# Shaping a nanobody against a hookworm enzyme

The target is a biotin-requiring enzyme from the hookworm Necator americanus, possibly just one domain of it.

Target sequence: MEHSEDFNHHNAPMKGMLSTIKVKEGDHVTVGQPLFTVTTMKMETTIKSKMAGTVKSVKHAEGATVEKGDPVVLVDSN

Starting binder, a nanobody numbered sequentially along its chain: QVQLVESGGGLVQAGDSLRVSCAGSGFTFGMSTLGWFRQAPGKEREFVASIDRYGSTIYADSVRGRFTISRDNAESMMYLQMNSLKPEDTAVYYCAALASSDDPLISPDQVDYWGQGTQVTVSS

Backbone model:
Amino acid sequence: MEHSEDFNHHNAPMKGMLSTIKVKEGDHVTVGQPLFTVTTMKMETTIKSKMAGTVKSVKHAEGATVEKGDPVVLVDSN
Amino acid sequence: QVQLVESGGGLVQAGDSLRVSCAGSGFTFGMSTLGWFRQAPGKEREFVASIDRYGSTIYADSVRGRFTISRDNAESMMYLQMNSLKPEDTAVYYCAALASSDDPLISPDQVDYWGQGTQVTVSS
């Protein structure tokens, strides 16, 4: 089994609140397209797609608390 | 040897915009997480913004909506566009690199390489 994170996975980079989800299952995305934002009291993080493809799943709802490494958006290559 | 060289600092008035740049050499620029920190007189060096190799960004709350970090891997350049500048933004701005890591860059303790800094002064 592979040990590296899949290119498909877009995980929370830190503990925080998933404040904005910018995509939904079935959306087409391009490299660099914003997917979601995680916020803390001191920082805002915007995660962008590592690849072009289709959003396979969105694992959490807006307002959810996430931990570092929690998967949020999964993108399948076309 | 590794070098990070900032440029573009200066004296501006509140409300103005300014772009600072960082030229990197001597390391794998495109595989690195890059960032900006700043230090005002009498204060600790604080996080401003960072960008990973995929373009994912982190901004300190104090600069969100006003500052934009970007990178040009082909030219080994990183930029910070600073809009709506306030006197509180007055500081020496340092570019920083976290080499060979996809970890979020948010703390000075993570930094592998620092630039020498460029002064930004915002008068009222």
């Amino acid at each position: 089994m592979e040990h590296s994170e899949d290119f498909n996975h877009h995980n929370a980079p830190m503990k925080g609140m998933l404040s904005t989800i910018k995509v939904k299952e079935g959306d087409h995305v391009t490299v660099g397209q914003p997917l979601f934002t995680v916020t803390t009291m001191k920082m805002e993080t915007t995660i962008k797609s590592k690849m072009a493809g289709t959003v396979k799943s969105v694992k959490h709802a807006e307002g959810a608390t996430v931990e570092k490494g929690d998967p949020v958006v999964l993108v399948d290559s076309n | 040897q590794v070098q990070l060289v900032e440029s573009g600092g200066g004296l501006v008035q509140a409300g103005d915009s300014l772009r600072v740049s960082c030229a990197g050499s001597g390391f794998t620029f495109g595989m690195s997480t890059l960032g900006w920190f700043r230090q005002a007189p009498g204060k600790e060096r604080e996080f401003v913004a960072s960008i990973d190799r995929y373009g994912s960004t982190i901004y300190a709350d104090s600069v969100r909506g006003r500052f934009t970090i970007s990178r040009d891997n082909a030219e080994s350049m990183m930029y910070l566009q600073m809009n709506s500048l306030k006197p509180e933004d007055t500081a020496v701005y340092y570019c920083a690199a976290l080499a060979s890591s996809d970890d979020p860059l948010i703390s000075p303790d993570q930094v592998d390489y620092w630039g020498q800094g460029t002064q930004v002064t915002v008068s009222s």

The site centres on the target's M43–K48 strand and the loops around it. The binder's CDR2 lies alongside, pairing backbone to backbone with E44 and T46, while CDR3 rests on P13 and M43. From the binder's framework, D61 bonds to the target's K42 backbone and R64 forms a salt bridge with E44.

All structures and outcomes here are model predictions, and experiments might disagree. Each swap changes a binder residue in the current lead, the best design so far.

## D52N

D52 in CDR2 has no steady contact with the target, so what happens when it loses its charge? Predicted binding is improved, and this design becomes the current lead. N52 makes no steady contact either, but in CDR3, L105 replaces I106 against the target's M43. The benefit is probably indirect.

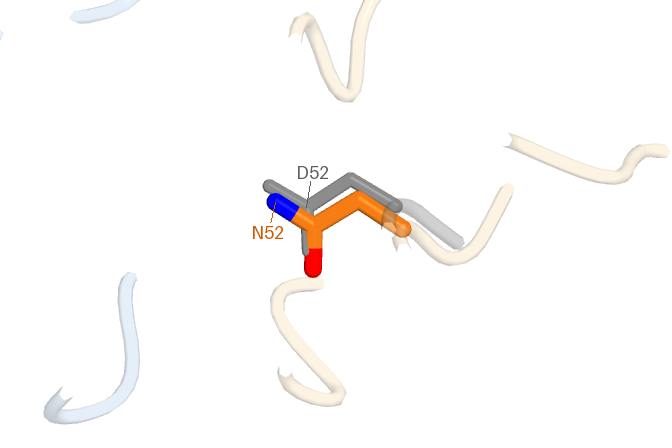
D52N, with no target residue near enough to draw; close-ups show old side chains in gray, new ones in orange and target residues in blue. These views use one predicted model apiece and draw its polar contacts as dashes; the text goes by what most predictions agree on, which may be fewer bonds.

## S56D

S56 in CDR2 sits against the target's I47 and hydrogen-bonds to the K48 backbone. Can aspartate do that job? The design falls far behind in the prediction, with no reliable placement on the target. A charge may be hard to accommodate here in this lead.

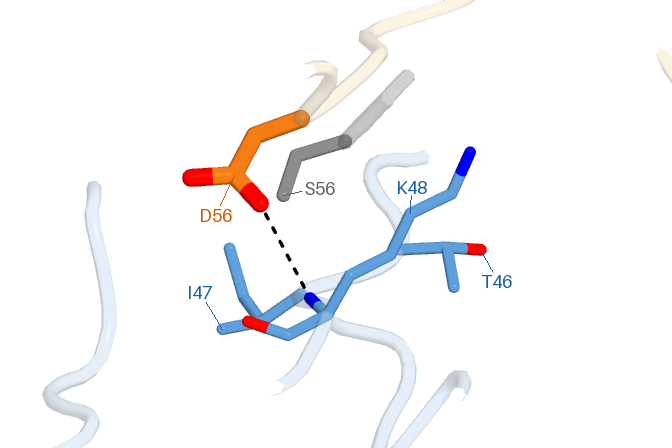
S56D beside the target's T46, I47 and K48.

## L105N

L105 leans on the target's M43. What does a polar amide do in its place? Predicted binding is sharply reduced, and the model cannot settle on a binding arrangement. Asparagine is likely a poor partner for the greasy methionine.

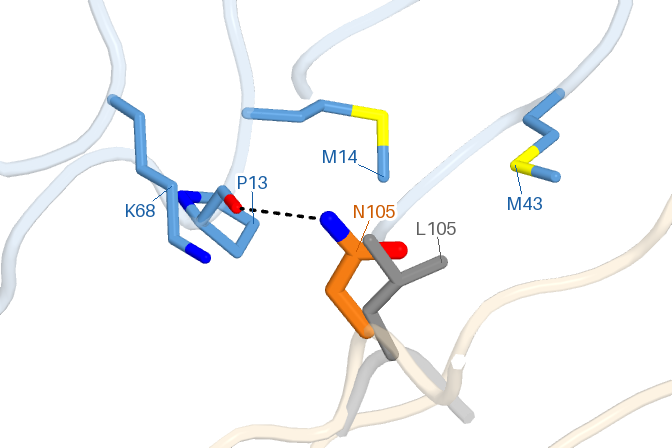
L105N with the target's P13, M14, M43 and K68.

## R53K

R53 in CDR2 makes no lasting target contact. Is lysine, with the same charge, interchangeable with it? The design scores below the current lead. K53 also stays clear of the target, so the contacts leave the drop unexplained.

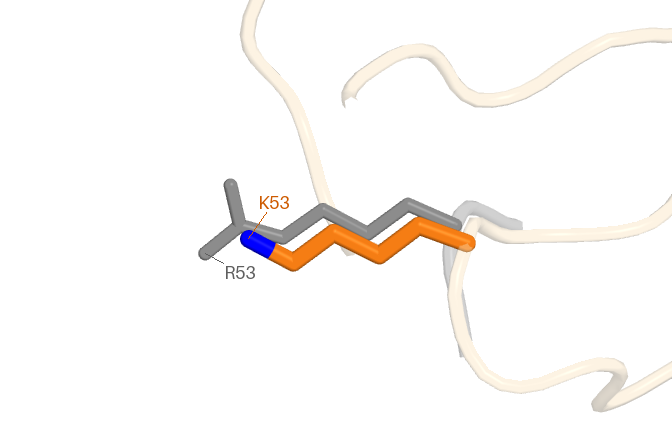
R53K, with no target residue close enough to show.

## L105T

Back at the leucine on the target's M43, how does threonine fare? Predicted binding is essentially unchanged, and the lead keeps L105. T105 only grazes the target's P13 and M14, so the M43 contact appears dispensable. Threonine's methyl group may preserve some nonpolar character that asparagine lacks.

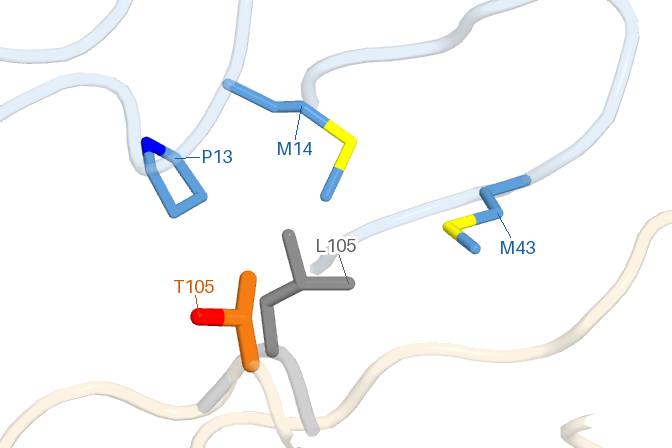
L105T near the target's P13, M14 and M43.

## Y54N

The ring of Y54 in CDR2 starts out against the target's F7 and K50. Can asparagine stand in? The modelled interface deteriorates badly, leaving no trustworthy pose. A short amide probably cannot replace the broad surface that a ring offers lysine's hydrocarbon stem.

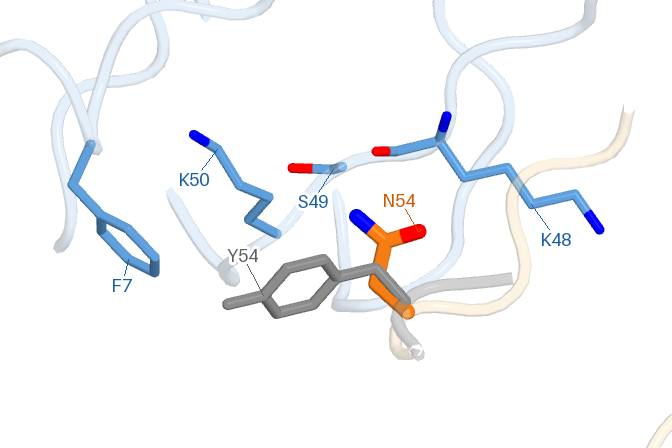
Y54N laid onto the earlier design's pose, with the target's F7, K48, S49 and K50.

## S56M

S56 touches the target's I47 as well as bonding to the K48 backbone. What if it becomes a long, nonpolar methionine? This design scores far below the lead and has no dependable pose. Methionine gives up the hydroxyl and may be too bulky so close to the strand.

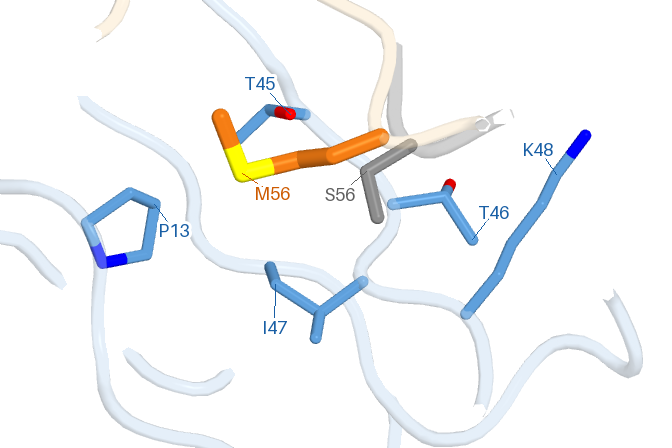
S56M among the target's P13, T45, T46, I47 and K48.

## T57Q

T57 in CDR2 pairs its backbone with that of the target's T46. Does a longer side chain matter? Predicted binding stays about level, and the swap is not kept. Q57 makes the same hydrogen bond, which needs no side-chain atoms.

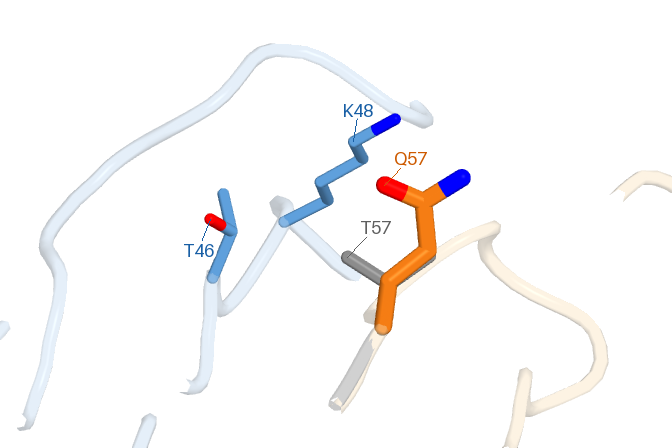
T57Q beside the target's T46 and K48.

## S56E

What about glutamate, an acid with more reach, where S56 meets the target's I47 and K48? Predicted binding is greatly reduced, and the binder's position becomes uncertain. With aspartate and methionine also behind, this lead seems to have little tolerance for anything larger than serine.

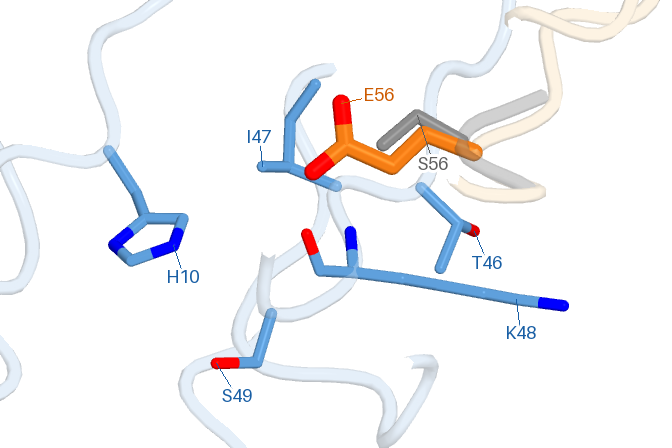
S56E laid onto the earlier design's pose, with the target's H10 and T46 through S49.

## Y59N

Y59 in CDR2 bonds backbone to backbone with the target's E44. How does asparagine compare? It comes out behind in the prediction, although N59 keeps that bond. The contacts do not account for the loss; perhaps the ring supports the binder's own structure.

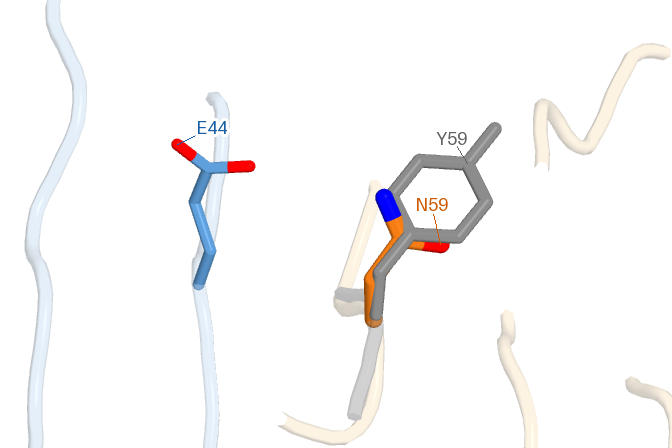
Y59N next to the target's E44.

## P108E

P108 in CDR3 has no steady hold on the target. What follows when rigid proline becomes charged glutamate? The modelled interface improves, and this design takes over as the current lead. E108 has no steady contact either, but the binder's framework residue F47 now meets the target's M43. A freer loop might let neighbouring residues settle differently.

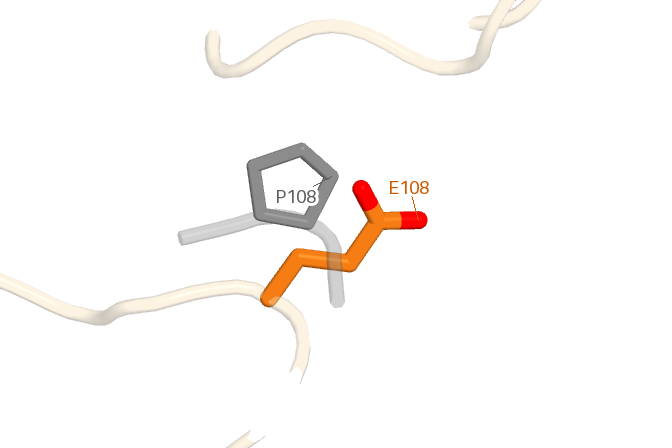
P108E, with no target residue within drawing range.

## Y54S

Could a small serine serve where Y54 lies by the target's F7 and K50? The design lands far behind in the prediction, without a convincing pose. Serine retains a hydroxyl but, like asparagine, lacks the ring, suggesting that the large packing surface is what counts.

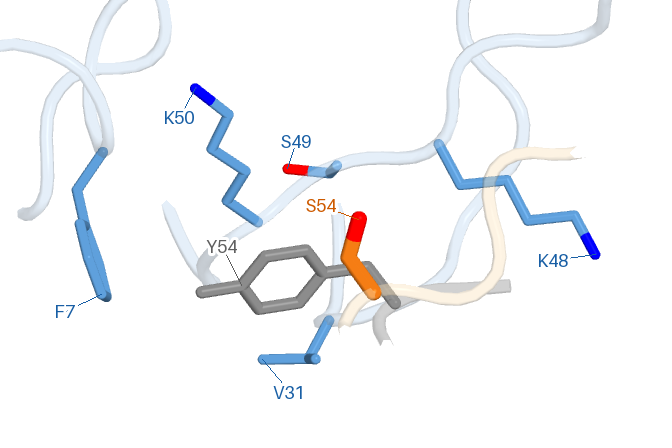
Y54S with the target's F7, V31, K48, S49 and K50.

## I58T

I58 in CDR2 nestles against the target's M14, M43 and T45. What happens with threonine, similarly branched but smaller and polar? Predicted binding is greatly improved, making this the current lead.

T58 lets go of M14, stays against M43 and T45, and adds a hydrogen bond to T45. Elsewhere, the binder's P104 reaches T45, L105 meets P13 and R64 regains its salt bridge with E44, while F47 leaves M43. Threonine likely suits this mixed patch because it can both pack and satisfy a polar partner, and its smaller size may let CDR3 move in.

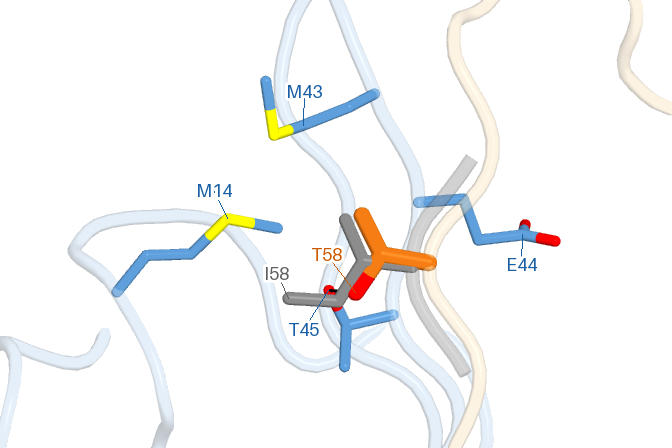
I58T against the target's M14, M43, E44 and T45.

## D103Y

D103 in CDR3 only brushes the target's K68. What does a large aromatic ring do here? Predicted binding is reduced. Y103 merely skims the target's H3, and although the binder's I106 returns to M43, P104 loses T45 and L105 loses P13 and M14. The ring seems to shift the loop off its seat.

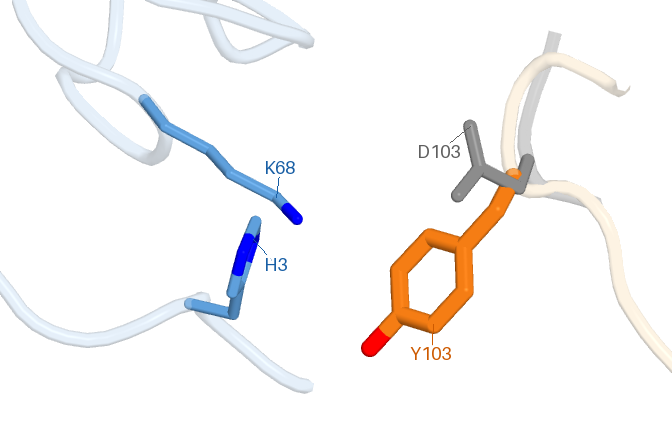
D103Y with the target's H3 and K68.

## S56D revisited

S56 still contacts the target's I47 and K48 backbone. How does aspartate fare in a lead that now carries E108 and T58? It scores about level, and serine stays. D56 keeps both interactions, though the binder's L105 slips off P13. The strengthened modelled interface may absorb a swap that the earlier one could not, but these designs do not show which intervening change is responsible.

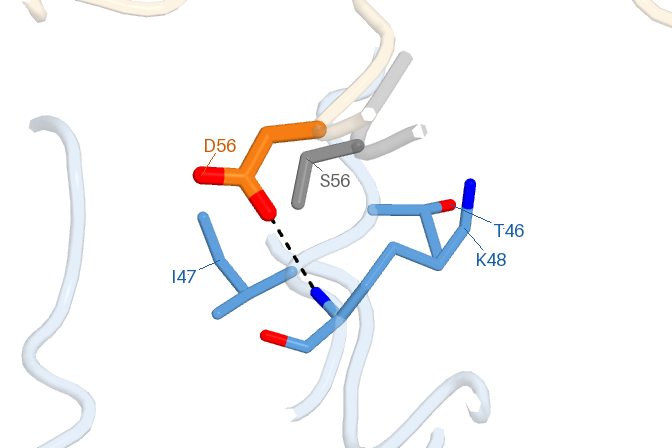
S56D in the later lead, beside the target's T46, I47 and K48.

## T57S

T57 still pairs with the backbone of the target's T46. Does removing its methyl group matter? Predicted binding holds roughly steady, and the lead retains threonine. S57 preserves the pairing, although the binder's G55 loses its backbone bond to K48. As with glutamine, the main chain appears to do the work.

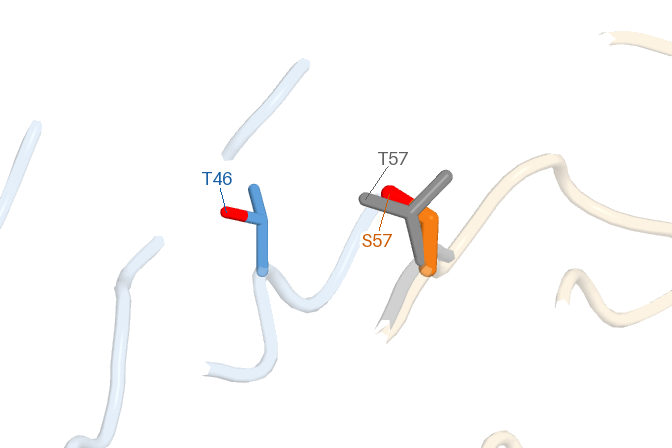
T57S alongside the target's T46.

## What this target wants

The best design overall carries D52N, P108E and I58T. It comes out far ahead of the start in the prediction, with a confidently modelled interface.

Final sequence: QVQLVESGGGLVQAGDSLRVSCAGSGFTFGMSTLGWFRQAPGKEREFVASINRYGSTTYADSVRGRFTISRDNAESMMYLQMNSLKPEDTAVYYCAALASSDDPLISEDQVDYWGQGTQVTVSS

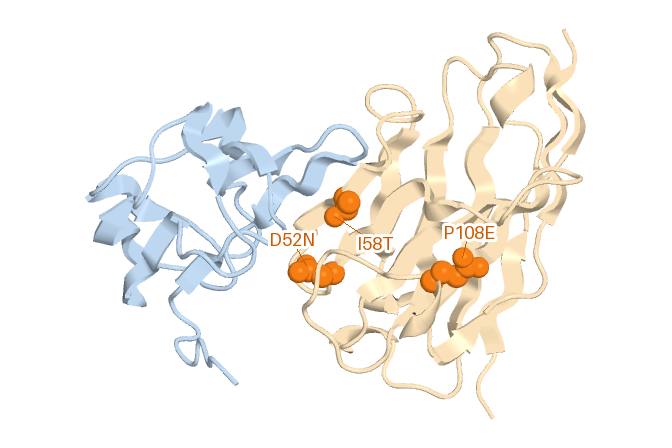
The final complex, with the target in pale blue, the binder in pale orange and the changed side chains as orange spheres.

The predictions favor a CDR2 that follows the target's strand, with backbone bonds from binder positions 55, 57 and 59 to K48, T46 and E44. Position 58 does best with threonine, which packs on M43 and hydrogen-bonds to T45. Position 54 wants a large ring against K50. Serine is safest at 56, with aspartate tolerated only in the later lead, while 57 accepts glutamine or serine as well as threonine.

Around this core, the binder's P104 and L105 cover the largely nonpolar patch of P13, M14, T45 and I47. D61 and R64 hold K42 and E44, though neither is varied here. Away from direct contact, the predictions prefer N52, R53 and E108.

They argue against small polar replacements for Y54, asparagine at 59 or 105, long side chains at 56 and tyrosine at 103. As S56D shows, a swap's predicted effect can depend on the design that receives it.